# A minibinder against an OmpR family regulator

The target was a DNA-binding response regulator of the OmpR family.

Target sequence: MPYTILVADDEPAIRTMLEVILSADGHEIVAVPDGKAALDYLRDHTPDVMLLDIKMPHMDGFEICSRVKRVKRLRDTPVLLLTGFDDDQTRDHAKLVGADDIVYKPLSGKNLRGRVNQLVAARRP

Starting binder sequence: SEEDDEEDEKHLENLRKALKIFLKVESPEEIILMLKAMIKRAKKRFKNPEKAIKILEELIEEKKKEQ

All structures and outcomes described here were predicted by computation, and none was measured.

## The far end of helix 2

With p.Lys44His in place on the binder's helix 2, predicted binding stayed about level with the starting design, which remained the reference for comparison. Lys44 had formed a salt bridge with target Glu28, whereas histidine found no lasting partner. That charge pair appeared to contribute little.

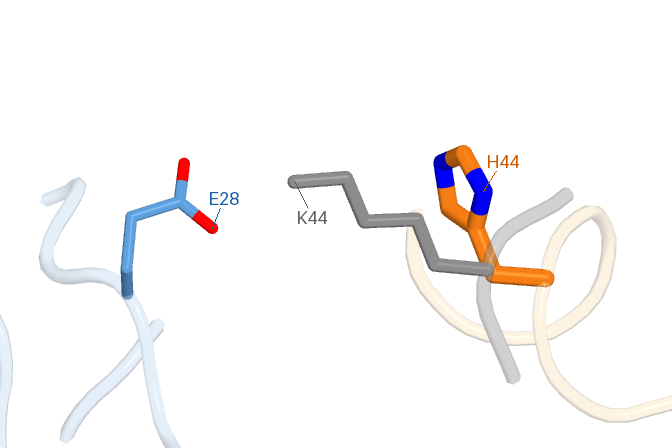
The p.Lys44His site beside target Glu28, with the old side chain gray, the new one orange and target residues blue. The close-ups each come from a single predicted structure, whose polar contacts are dashed; only those that persist from model to model count as bonds in the text.

Where p.Arg41Asp was made, a turn earlier, computed affinity slipped. Arg41 had paired with target Glu28 and hydrogen-bonded to target Ser23 and the His27 backbone; the mutant could not be placed reliably on the target. A carboxylate may have been repelled by the target's nearby Glu19 and Glu28.

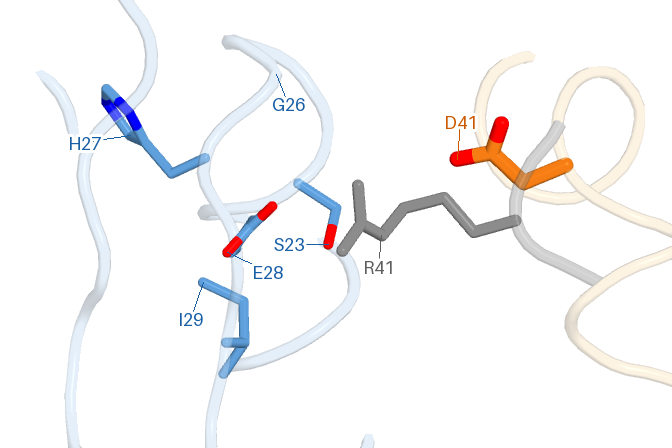
The p.Arg41Asp substitution with target Ser23, His27 and Glu28.

## Along helix 1

Provided p.Leu23Lys was present, the binder's modelled hold on the target tightened, and this mutant became the reference. Neither leucine nor lysine at this helix 1 position touched the target consistently, so direct contacts did not explain the gain.

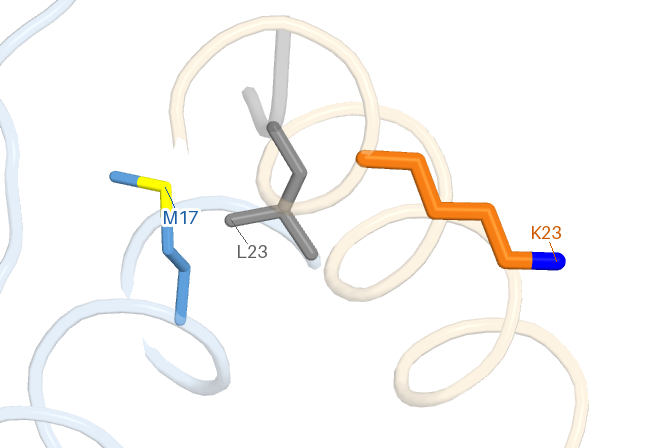
The p.Leu23Lys substitution, shown with target Met17.

In the p.Lys17Tyr mutant, predicted recognition of the target was poorer. Tyrosine lay against target Ala13, as lysine had. Binder Val25 lost touch with target Pro106, while helix 2 gained contacts with target Glu19, Ser23 and Glu28. These mixed shifts offered no clear cause.

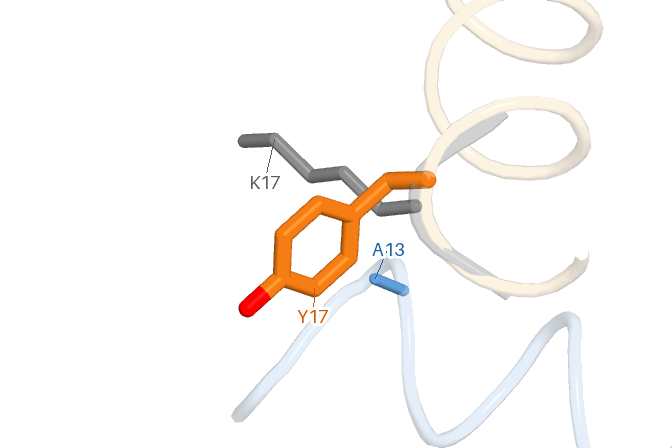
The p.Lys17Tyr substitution next to target Ala13.

## The loop and its flanking helices

When p.Glu30Gly was engineered into helix 2, the binder was predicted to be an essentially unchanged partner, and the reference was kept. Glycine gave up the salt bridge to target Arg113 and put nothing in its place, suggesting that this pairing was dispensable.

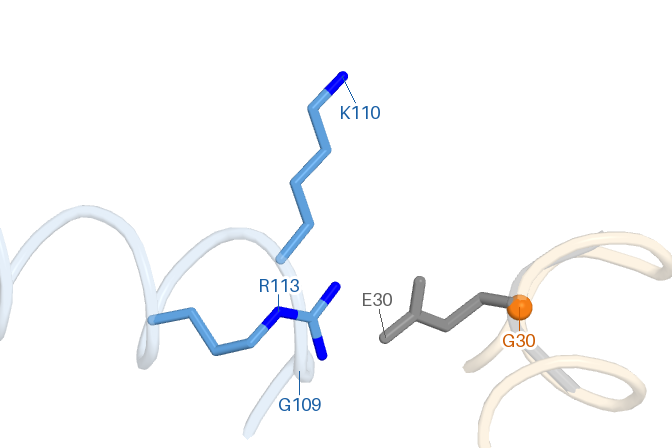
The p.Glu30Gly substitution with target Gly109, Lys110 and Arg113.

In the case of p.Glu30Tyr, expected affinity decreased sharply. Where the reference had paired Glu30 with target Arg113, the mutant had no dependable binding arrangement. Since glycine had shed the same salt bridge harmlessly, the ring's bulk seemed a likelier cause than the missing charge.

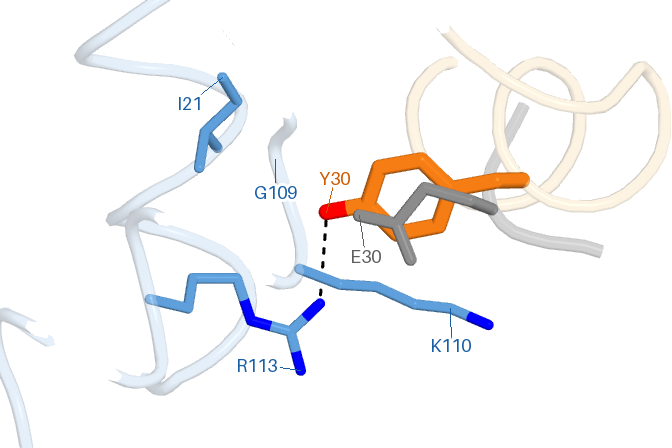
Target Ile21, Gly109, Lys110 and Arg113 around p.Glu30Tyr.

With p.Ala18Met in place on helix 1, predicted binding fell steeply. The alanine methyl had rested on target Met17, and with methionine the binder's placement became uncertain. The helices of binder and target probably approached too closely here to admit a longer side chain.

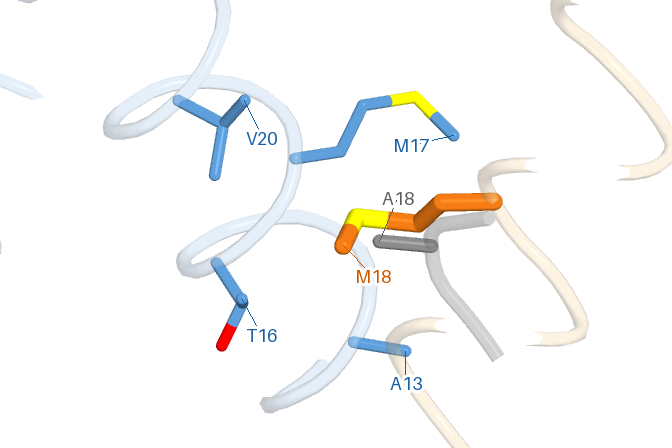
The p.Ala18Met substitution with target Ala13, Thr16, Met17 and Val20.

Where p.Glu26Gln was made in the binder's loop, computed affinity declined. Glutamine kept glutamate's contact with target Ser108 and its hydrogen bond to the Gly109 backbone, and also bonded to the target's Leu107 backbone. Packing along helix 1 shifted, with binder Lys17 leaving target Ala13 and binder Ile21 leaving target Met17. A charged acceptor may have suited this target loop better than a neutral amide.

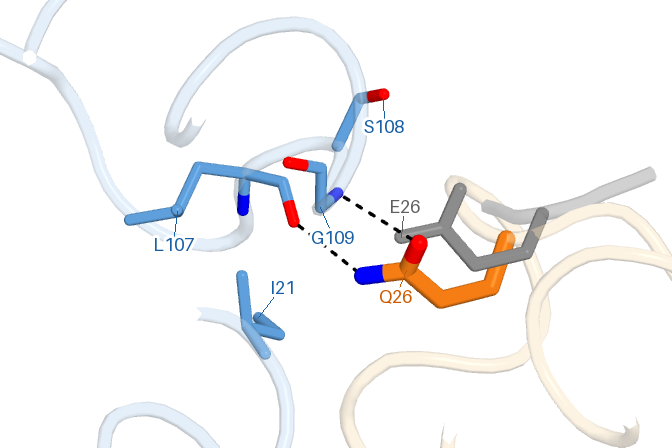
The p.Glu26Gln substitution beside target Leu107, Ser108 and Gly109.

Once p.Ala18Asp was present, the binder's modelled hold loosened greatly. Alanine's fit against target Met17 gave way to a complex that could not be predicted with confidence. Together with the methionine result, this pointed to a cramped site, where burying a charge would carry a further cost.

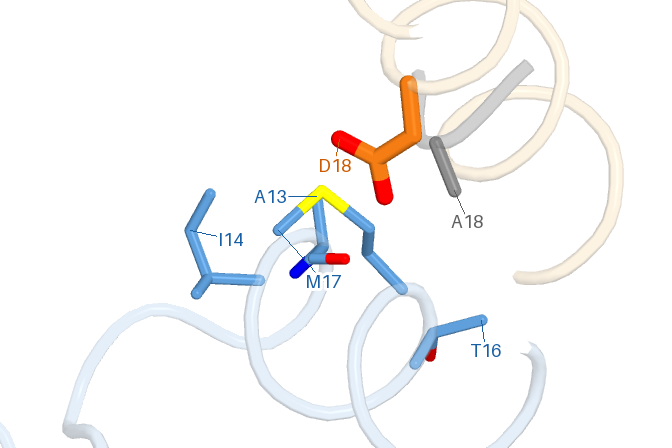
The p.Ala18Asp mutant laid onto the reference pose, with target Ala13, Ile14, Thr16 and Met17.

## The hydrophobic centre

In the p.Phe22Met mutant, predicted recognition was better, and the substitution joined p.Leu23Lys in the reference. From helix 1, phenylalanine had covered target Met17, Val20 and Ile21; methionine kept Met17 and Val20. Helix 2 contacts also rearranged, with binder Lys44 gaining a salt bridge to target Glu28 and binder Leu33 leaving target Ala24. A flexible chain may have followed this nonpolar surface more easily than a rigid ring.

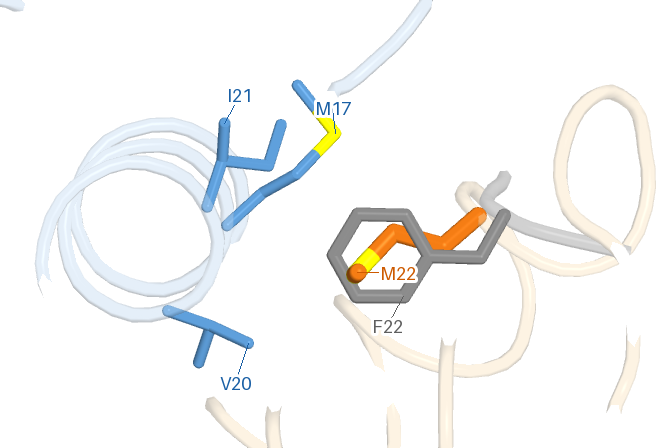
The p.Phe22Met substitution with target Met17, Val20 and Ile21.

When p.Met34Leu was engineered into helix 2, the binder was computed to be about as tight a partner as before, and Met34 was retained. Both side chains nestled against target Val20 and Ile21. Despite some reshuffling of other helix 2 contacts, an aliphatic residue of similar size apparently did the same job.

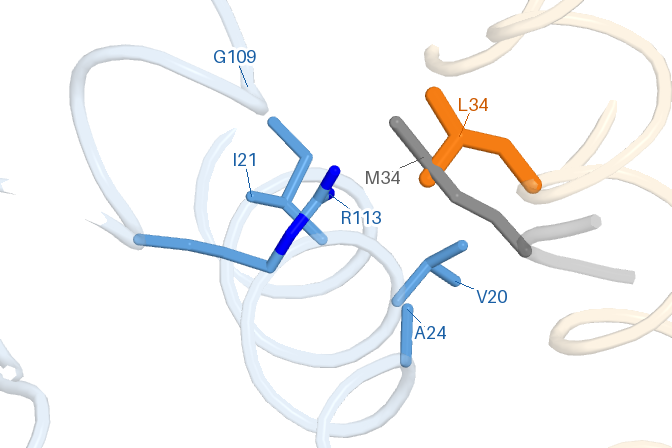
Target Val20, Ile21 and Ala24 around p.Met34Leu.

In the case of p.Met22Tyr, expected affinity decreased sharply. Tyrosine stayed on target Met17 but exchanged Val20 for Ile21, and binder Arg41 gained a salt bridge to target Glu19. Both aromatic residues had now trailed methionine here, and tyrosine may have paid extra for bringing a hydroxyl into a nonpolar patch.

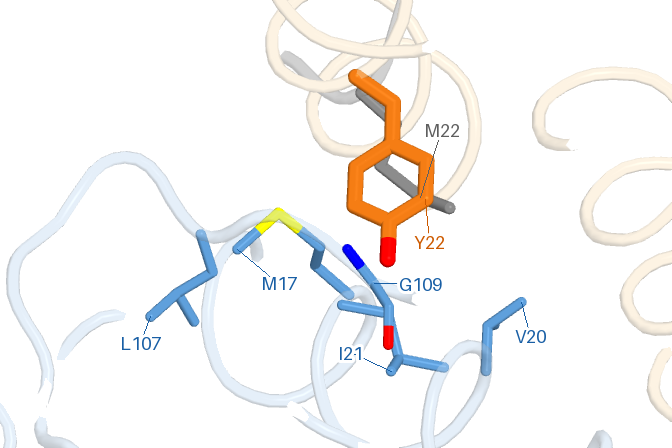
The p.Met22Tyr substitution with target Met17, Val20, Ile21 and Leu107.

## Along helix 2

With p.Glu30Thr in place, predicted binding fell steeply. The salt bridge to target Arg113 disappeared, and threonine made no persistent contact. Glycine had done the same without penalty in an earlier reference, so contacts alone did not account for the drop. Branching next to the backbone may have fitted poorly near the start of this helix.

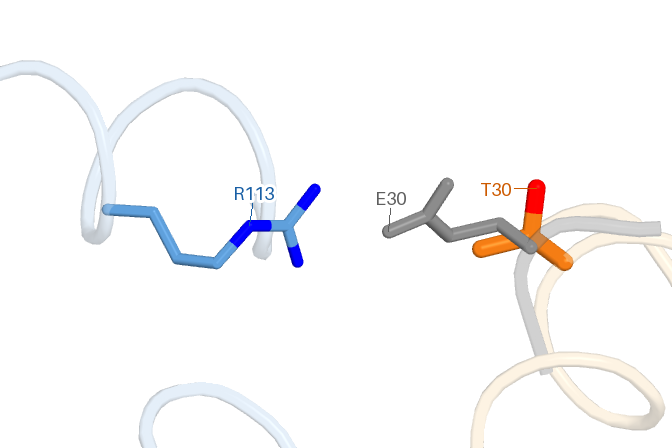
The p.Glu30Thr substitution opposite target Arg113.

Where p.Met38Arg was made, computed affinity was roughly preserved, and the reference stood. Arginine maintained methionine's packing against target Val20 and added a salt bridge to target Glu19. Its long aliphatic stem probably stood in for methionine, while the new charge pair brought no evident net benefit.

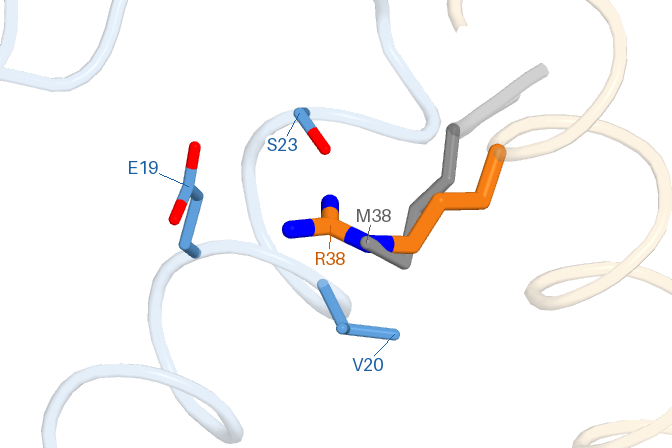
The p.Met38Arg substitution with target Glu19, Val20 and Ser23.

Once p.Glu30Trp was present, the binder's modelled hold loosened greatly. Tryptophan leaned on target Arg113 in place of the salt bridge, and binder Ala37 lost contact with target Ala24. As with tyrosine, a large ring seemed hard to accommodate here.

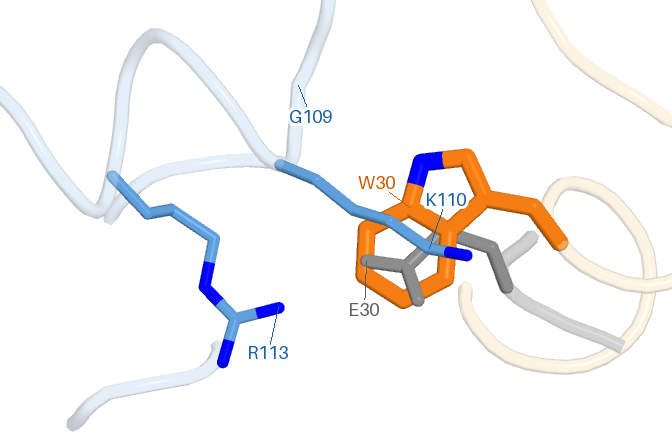
Target Gly109, Lys110 and Arg113 around p.Glu30Trp.

In the p.Met34Phe mutant, predicted recognition was far poorer. The ring kept methionine's contacts with target Val20 and Ile21 and reached Met17 too, but binder Asn14, Leu15 and Ala18 all came away from target Thr16. Unlike leucine, phenylalanine may have been bulky enough to lever helix 1 out of position.

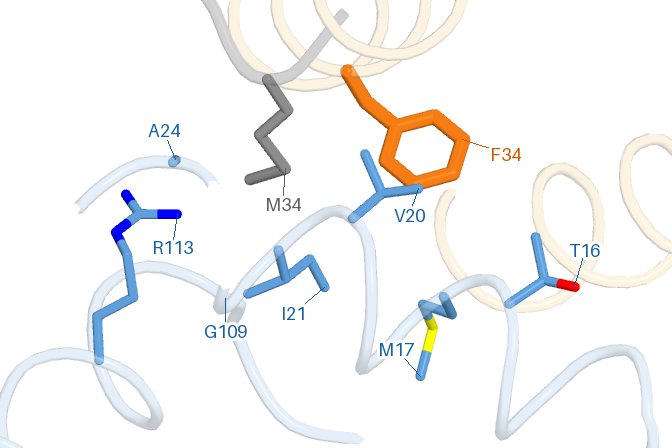
The p.Met34Phe substitution with target Thr16, Met17, Val20 and Ile21.

When p.Ala42Lys was engineered into the binder, it was predicted to be a looser partner. Neither residue engaged the target steadily, leaving the loss unexplained by contacts. An effect on the binder's own packing was one possibility.

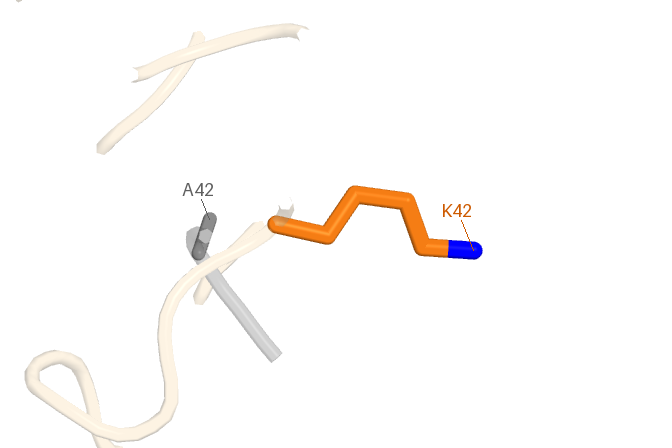
The p.Ala42Lys substitution, with no target residue near enough to draw.

In the case of p.Arg41Phe, expected affinity increased greatly, and the mutant became the reference. Arginine's polar links to target Ser23, His27 and Glu28 gave way to ring packing against target Thr16, Glu19 and Val20. Among other shifts, binder Asn14, Met22 and Ala37 gained contacts with target Ala13, Ile21 and Val20, respectively. Covering the nonpolar parts of this target helix was probably worth more than polar bonds that competed with water; aspartate would have offered little such cover.

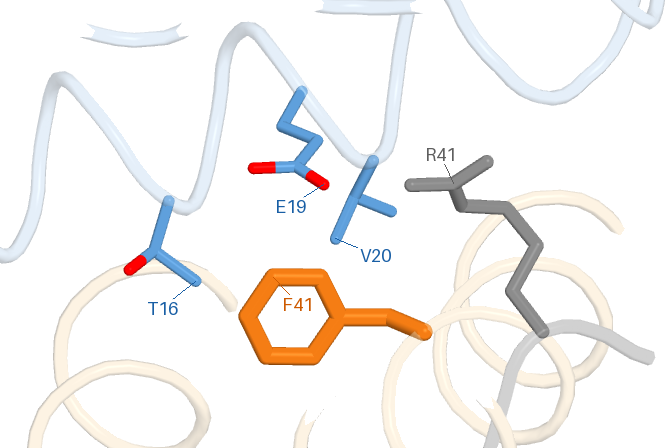
The p.Arg41Phe substitution with target Thr16, Glu19 and Val20, the old binder laid onto the new pose.

## The whole interface

The best design carried p.Phe22Met, p.Leu23Lys and p.Arg41Phe, and was predicted to bind far better than the start, with a confidently modelled interface.

Final binder sequence: SEEDDEEDEKHLENLRKALKIMKKVESPEEIILMLKAMIKFAKKRFKNPEKAIKILEELIEEKKKEQ

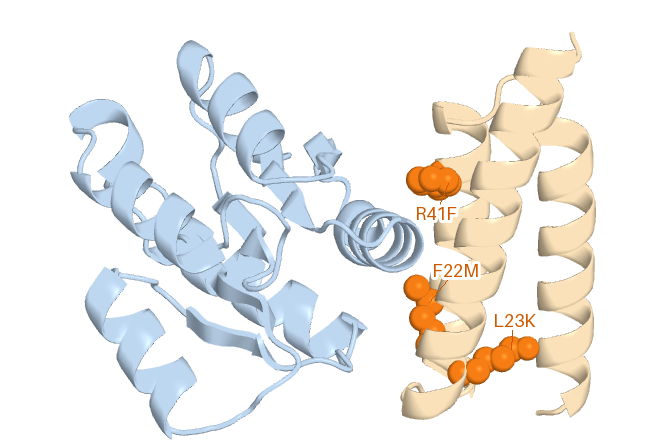
The final complex, with the target pale blue, the binder pale orange and side chains that differ from the start as orange spheres.

The predictions favored a binder that covered the target helix from Pro12 to Ile21 with nonpolar side chains of well-matched size. On the binder, that meant a small alanine at 18, a flexible methionine at 22, methionine or leucine at 34, a long side chain at 38 and phenylalanine at 41. Around this centre, they favored binder Glu26 against the backbone of the target loop and Lys17 over tyrosine, along with Lys23 and Ala42 for reasons the contacts did not reveal.

Individual salt bridges seemed to matter less, since those from binder positions 30 and 44 could be removed, and one from 38 added, with little predicted effect. The binder changes to avoid, by these predictions, were larger or charged residues at 18, aromatic rings at 22, 30 and 34, threonine at 30 and a negative charge at 41.